# A minibinder on the loops of a deaminase

The starting design is a helical minibinder of 85 residues. It rests its second and fourth helices against loops of the target, 2-iminobutanoate/2-iminopropanoate deaminase from Actinomycetes.

Starting design: SLEELAKKLGSREGQIAFATEVYNRLVKAESDEELYEIARESKAILDRYKDKFPDMAYAVDSVKYNGWIIFYARGVELPDWLKSN

Target: MNDIVGHTDRAPRPAGPYSQSRRRGSVVACAGQAGIRADGSVAEGFVLQFRQTLENLRETLAASGADLTDVIQVRVFLTDPAQFAEMNEVYADFFTDPLPVRTTVTVTLPAPLLVEADLLAVVAD

The predicted pose of the binder on its target:
């Protein structure tokens, strides 16, 4: 069984006891990412934070041998439902057909974070 | 300055701005001593304004979370007041 503990310096270090991503066989799960750059700085504004979030997830997927085309499920956590349209615009730059399923909900995140997302991927052998 | 931002802690926007500036300073800190100095200054300022702005929990909680992130990632022992409840 393919078993990977994914780690990359191209995304922020974990801020607690968890892996950036994990792979067991064909399945890859990524821990939640926010608009934080690898050096810890936060991207300014919703659009840049969400782009950074998705770029971080791309990196942690790659650390477990997957890429965005392998993604089957995405969860997006917004701090403000008014950001839904901007979220879709950024999202469309990263995911194309066949689209993964998605859940979007509104939550509280600690400042300065505006958005977080996680994902699940299945890699074809 | 943190002091100028603290004068706006009565609003959600002001709380975001304050917590964001604290976070940015923690990220740029080059030593453990700088981390502790930033944490100490932030606490002192928040304490001075807590009676004036009693509904600033969002700023307080955000600063604690930000401290937890940066101190933990660098392996530096977190001061008690920064610990999450």
């Amino acid at each position: 069984m393919n078993d990977i503990v994914g780690h990359t310096d191209r995304a922020p270090r974990p801020a607690g006891p968890y892996s950036q991503s994990r792979r067991r066989g064909s399945v890859v799960a990524c821990a939640g990412q926010a608009g934080i750059r690898a050096d810890g700085s936060v991207a300014e504004g919703f659009v840049l934070q969400f782009r950074q979030t998705l770029e971080n997830l791309r990196e942690t997927l790659a650390a477990s041998g997957a890429d965005l085309t392998d993604v089957i499920q995405v969860r997006v956590f917004l701090t403000d439902p008014a950001q839904f349209a901007e979220m879709n615009e950024v999202y469309a730059d990263f995911f194309t057909d066949p689209l993964p399923v998605r859940t979007t909900v509104t939550v509280t995140l600690p400042a300065p974070l505006l958005v977080e997302a996680d994902l699940l991927a299945v890699v074809a052998d | 300055s943190l002091e100028e931002l603290a004068k706006k802690l009565g609003s959600r926007e002001g709380q975001i701005a304050f917590a964001t500036e604290v976070y940015n300073r923690l990220v740029k800190a080059e030593s453990d001593e700088e981390l502790y100095e930033i944490a100490r200054e932030s606490k002192a300022i928040l304490d001075r304004y807590k009676d004036k702005f009693p509904d600033m929990a969002y700023a307080v909680d955000s600063v604690k979370y930000n401290g937890w992130i940066i101190f933990y990632a660098r392996g530096v022992e977190l001061p008690d007041w920064l610990k999450s409840n």

From helix 2, binder Y23 hydrogen-bonds to the backbone of target G40. From helix 4, binder Y58, S62 and N66 bond to the backbone of target A111, while binder W68, I69 and Y72 cover target A15.

All structures and outcomes here are computed, with no experiment behind them. Each design changes the template, meaning the best binder so far.

## The edges of the interface

Problem 1. How do V to L at position 27 and Y to K at position 72 affect the binder?

Solution. It probably underperforms the template. Binder V27 had touched target G40 and S41, and binder Y72 target A15 and G16. The new design cannot be placed reliably, and either change could be responsible.

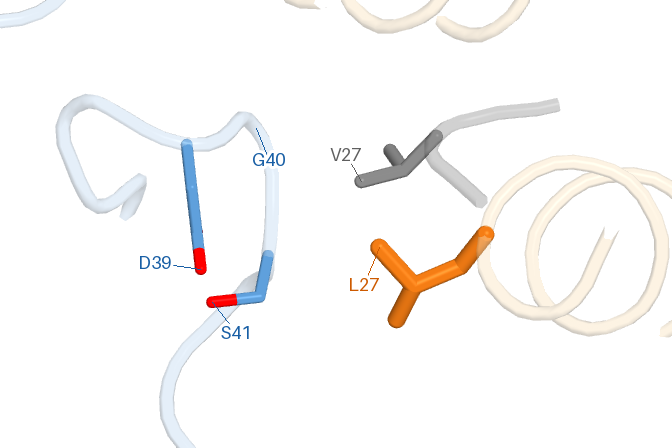
V to L at position 27 near target D39, G40 and S41, with the old side chain gray, the new orange and target residues blue. Here and below, any dashes link polar atoms that lie close in one sampled model; the description keeps to bonds found in a majority of the models.

Problem 2. What is expected from Y to K at position 72 alone?

Solution. Binding is likely comparable, and the template stays. Lysine gives up the ring's contacts with target A15 and G16 while others rearrange. This points to leucine, alone or in combination, as the previous design's difficulty.

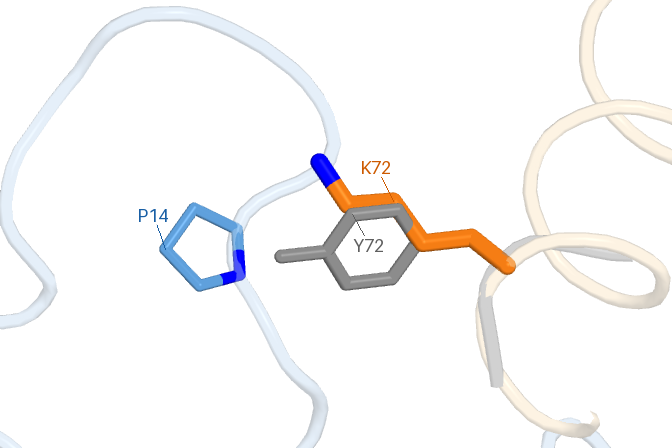
Y to K at position 72 near target P14, with the old binder overlaid on the new pose.

Problem 3. Is binding worse or better after R to K at position 74?

Solution. Neither: it is predicted to be about the same, so the template stays. Both side chains are positive, and neither steadily touches the target. Binder Y72 loses its contacts, again at no apparent cost.

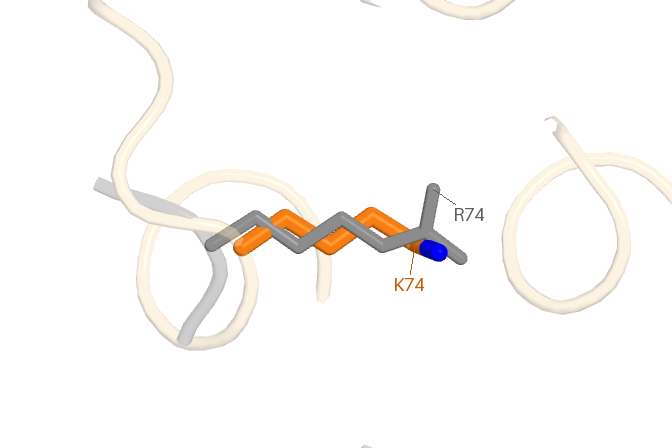
R to K at position 74, with the old binder overlaid on the new pose and no target residue near enough to draw.

## Facing target A15 and G16

Problem 4. Does I to K at position 69 affect binding?

Solution. It seems to: predicted binding improves greatly, and this becomes the template. Both residues lie against target A15, and binder Y23 loses target P112, so contacts do not explain the gain. Lysine may suit a partly exposed site, packing with its carbon chain while its charge reaches water.

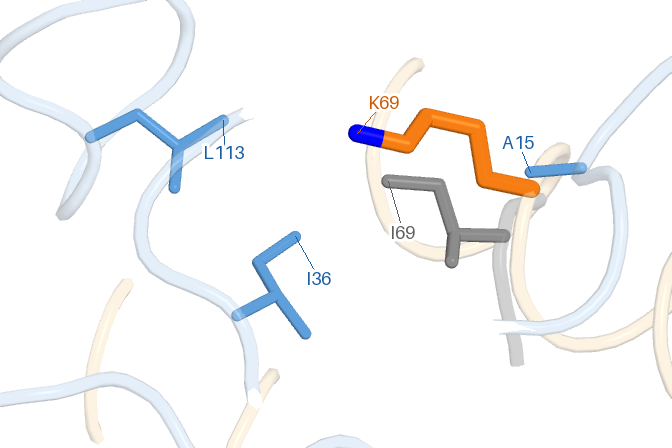
I to K at position 69, with target A15, I36 and L113.

Problem 5. How does W to R at position 68 compare with the template?

Solution. It probably underperforms by a wide margin. Tryptophan rests on target G16, whereas arginine finds no lasting contact. Glycine leaves its backbone exposed, which plausibly suits a broad, flat ring better than a flexible, charged chain.

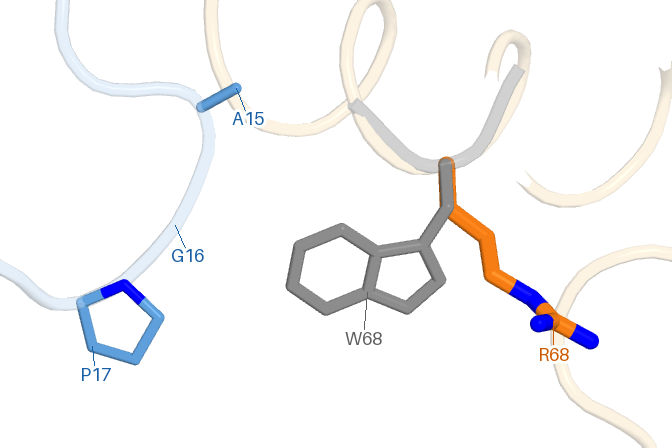
W to R at position 68, with target A15, G16 and P17.

## Around target A111 and G40

Problem 6. What is expected from I to A at position 16 with A to M at position 39?

Solution. Binding is likely improved, and both changes enter the template. Binder A16 only grazes target A111, where isoleucine had packed, and position 39, on helix 3, has no steady contact before or after. Binder Y23 regains target P112, while binder Y58 loses its backbone bonds to target L109 and A111. Neither change can be credited separately.

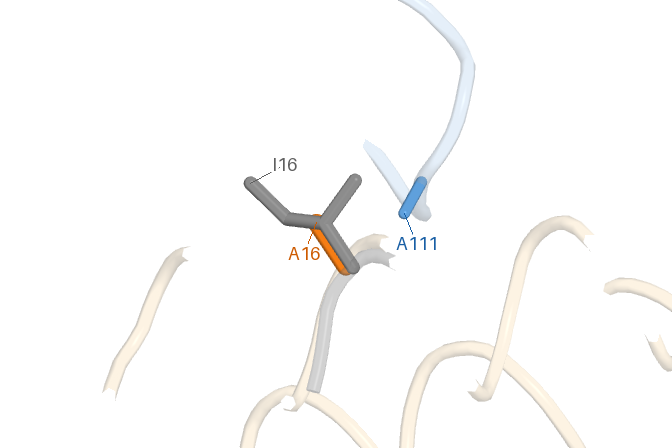
I to A at position 16, with target A111.

Problem 7. Is binding worse or better after V to L at position 27 alone?

Solution. It is predicted to be worse. Both residues meet target G40, but binder Y23 loses target P112. The longer leucine may crowd this neighboring tyrosine.

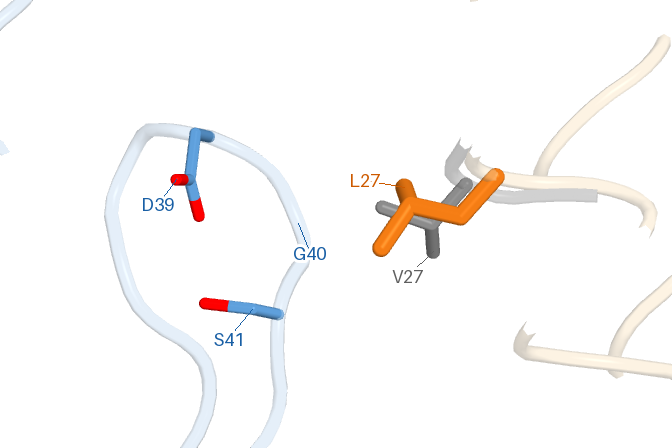
V to L at position 27, with target D39, G40 and S41.

Problem 8. Do T to L at position 20 and S to Y at position 62 affect binding?

Solution. They seem to: predicted binding weakens sharply. Binder T20 had touched target P112, while binder S62 met target P110 and bonded to the backbone of target A111. No dependable pose remains. Larger residues may not fit against this loop, though the two effects cannot be separated.

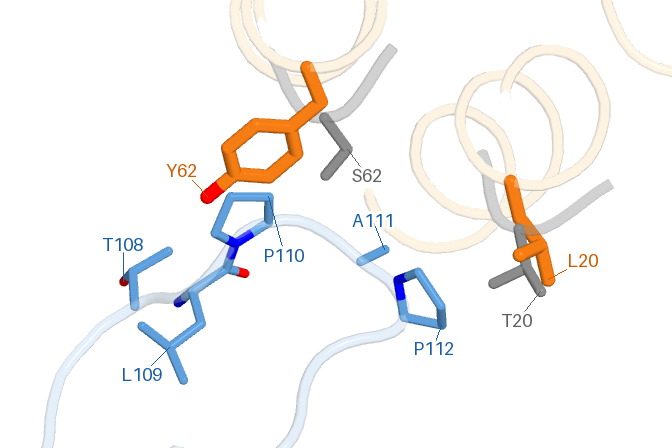
T to L at position 20 and S to Y at position 62, with target T108 through P112.

Problem 9. How do Y to I at position 23 and Y to D at position 58 affect the binder?

Solution. It probably falls far below the template. Binder Y23 had bonded to target G40 and covered target V42 and P112, while binder Y58 leaned on target A111. Placement becomes uncertain, perhaps because aromatic packing disappears at both sites.

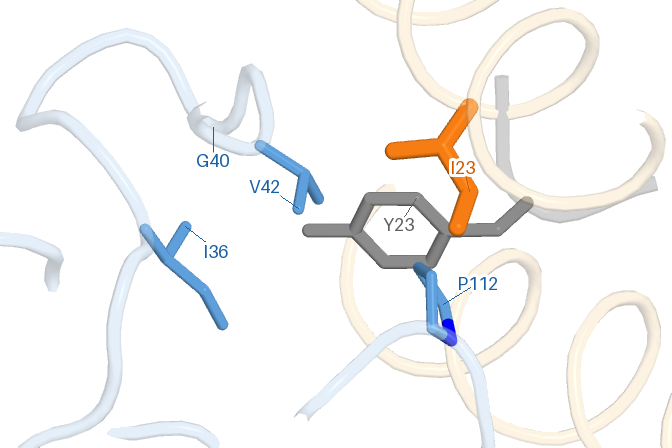
Y to I at position 23, with target I36, G40, V42 and P112.

Problem 10. What is expected from Y to R at position 23 with V to A at position 27?

Solution. Binding is likely much impaired. Both original residues touch target G40, and without them no clear binding arrangement emerges. Arginine may fit poorly beside nonpolar target V42 and P112, and alanine offers less packing surface.

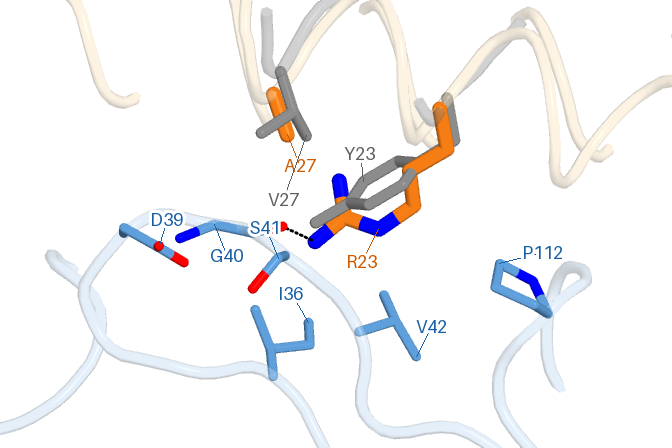
Y to R at position 23 and V to A at position 27, with target I36, D39 through V42, and P112.

## Along helix 4

Problem 11. Is binding worse or better after Y to L at position 58 and Y to R at position 72?

Solution. It is predicted to be far worse, with no trustworthy pose. In the template, binder Y58 touches target A111, and binder Y72 now spans target A15 to P17, bonding to the backbone of target G16. Position 72 may matter more than it did initially, but this pair cannot establish that.

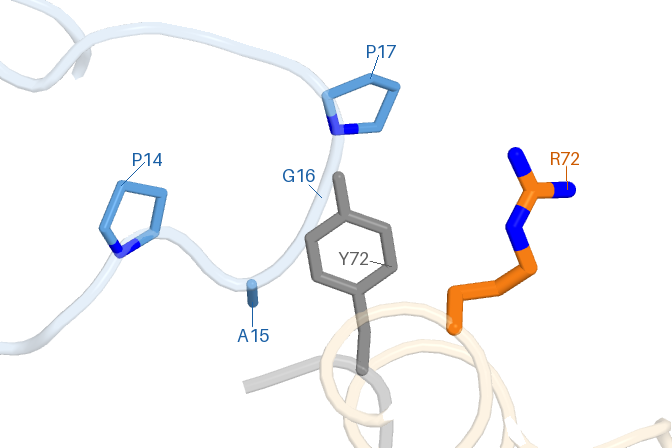
Y to R at position 72, with target P14 through P17.

Problem 12. Does W to R at position 68 affect the current template?

Solution. It seems to: predicted binding weakens, though less severely than before. Contact with target G16 again disappears, supporting a preference for the ring. Binder Y23 also loses target P112.

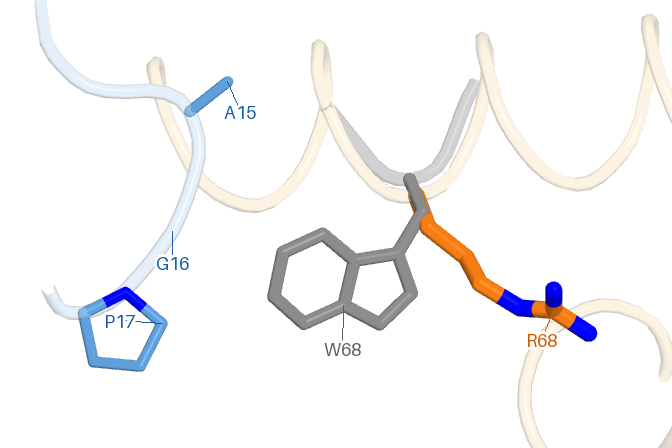
W to R at position 68, with target A15, G16 and P17.

Problem 13. How does Y to F at position 65 affect the binder?

Solution. It probably matches the template, which is retained. Either ring sits against target P110, suggesting that the hydroxyl is dispensable. A new hydrogen bond from the backbone of binder A73 to target R13 brings no evident benefit.

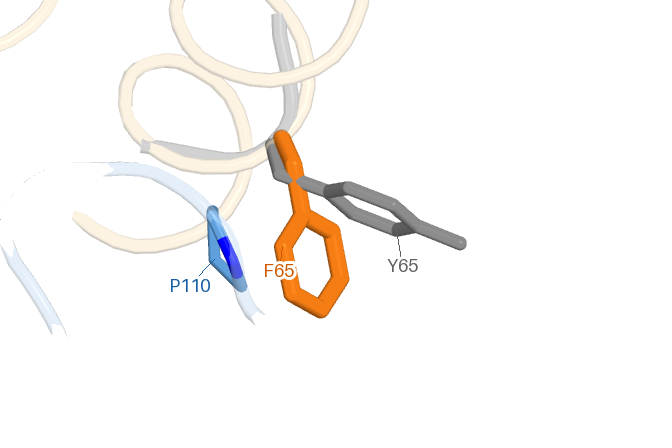
Y to F at position 65, with target P110.

Problem 14. What is expected from K to I at position 69?

Solution. Binding is likely much impaired, mirroring the earlier gain. Contact with target A15 persists, binder Y72 trades target P17 for P14, and binder Y58 regains its bond to target L109. Again, the contacts offer no clear reason for preferring lysine.

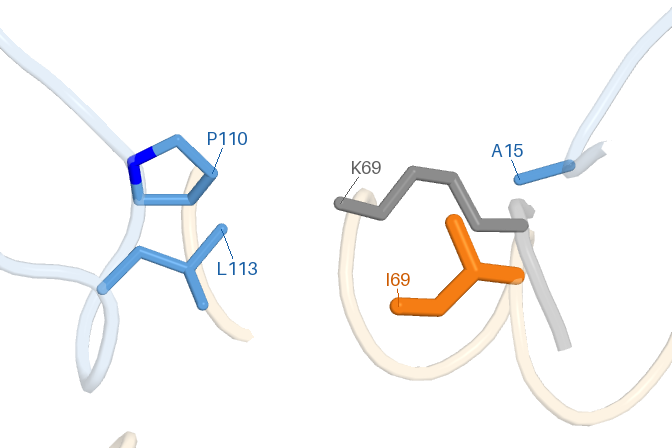
K to I at position 69, with target A15, P110 and L113.

Problem 15. Is binding worse or better after S to N at position 62 and Y to M at position 72?

Solution. It is predicted to be far worse, and the pose is unresolved. The original residues bond to the backbone of target A111 and G16, respectively. Asparagine may be too long and methionine lacks a hydroxyl, so either could contribute.

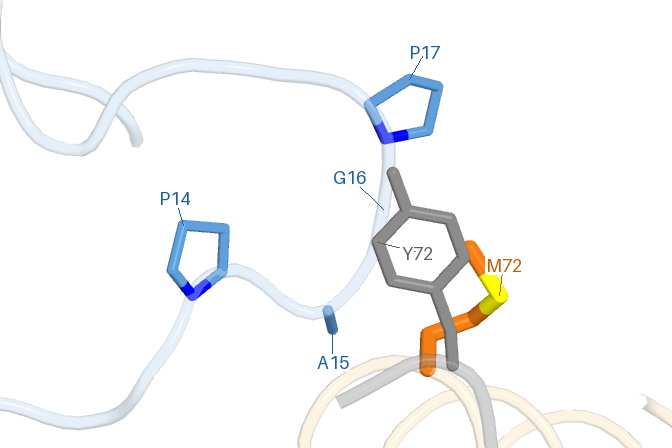
Y to M at position 72, with target P14 through P17.

Problem 16. Does A to E at position 73 affect binding?

Solution. It seems to: predicted binding weakens. Alanine brushes target R13 and P14, and glutamate adds only a glancing contact with target A15. No salt bridge to target R13 appears, so the charge may lose hydration without compensation.

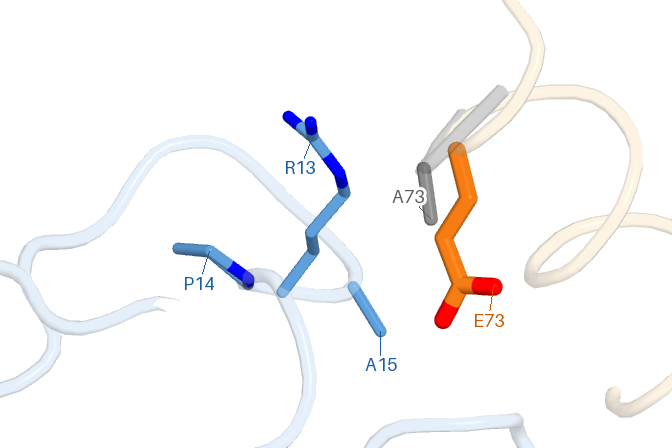
A to E at position 73, with target R13, P14 and A15.

## Between target G40 and P112

Problem 17. How do Y to T at position 23 and V to H at position 27 affect the binder?

Solution. It probably trails the template by far. Both original residues meet target G40, and their replacements yield no convincing placement. Threonine is presumably too short to make tyrosine's hydrogen bond, while histidine may crowd the loop.

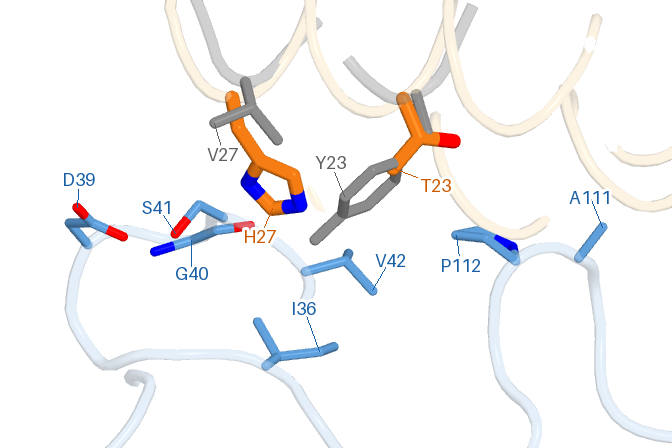
Y to T at position 23 and V to H at position 27, with target I36, D39 through V42, A111 and P112.

Problem 18. What is expected from Y to Q at position 23 with Y to F at position 65?

Solution. Binding is likely much impaired. Binder F65 still touches target P110 and is neutral alone, which implicates glutamine. Binder Q23 keeps the bond to target G40 and contact with target P112, but loses packing against target G40 and V42. The hydrogen bond apparently needs the ring's packing alongside it.

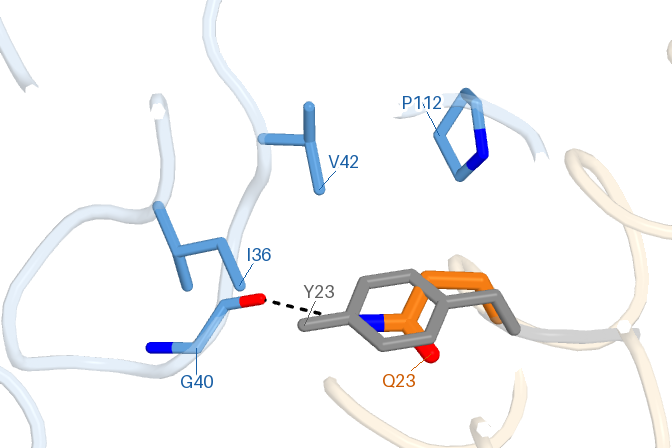
Y to Q at position 23, with target I36, G40, V42 and P112.

## The whole interface

The best design comes from Problem 6 and is predicted to bind far better than the start. It carries I to A at position 16, A to M at position 39 and I to K at position 69.

Final design: SLEELAKKLGSREGQAAFATEVYNRLVKAESDEELYEIMRESKAILDRYKDKFPDMAYAVDSVKYNGWKIFYARGVELPDWLKSN

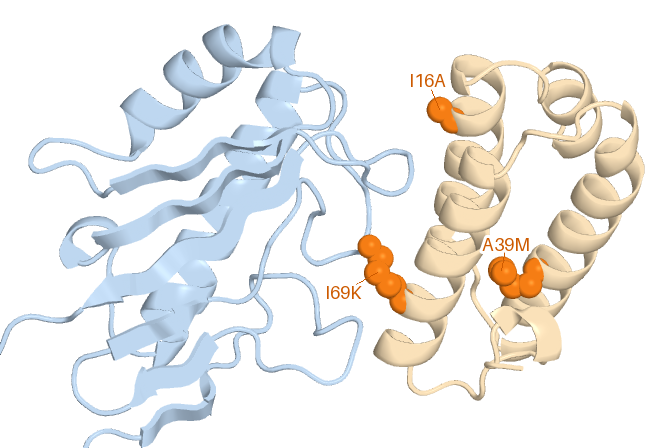
The final complex, with the target pale blue, the binder pale orange and side chains that differ from the start as orange spheres.

The predictions favor a binder that covers this target's glycine, alanine and proline surfaces and hydrogen-bonds to exposed loop backbone. On helix 2, that means tyrosine at 23, flanked by compact T20 and V27. On helix 4, they favor tryptophan at 68 and lysine at 69, the clearest single gain, with either tyrosine or phenylalanine at 65.

Binder S62, N66 and Y72 supply bonds to the target backbone and binder Y58 adds packing, although these residues, like binder T20, are never changed alone in the final template. The predictions disfavor removing the rings at 23 or 68, leucine at 27, isoleucine at 69, glutamate at 73, and enlarging positions 20 and 62 together.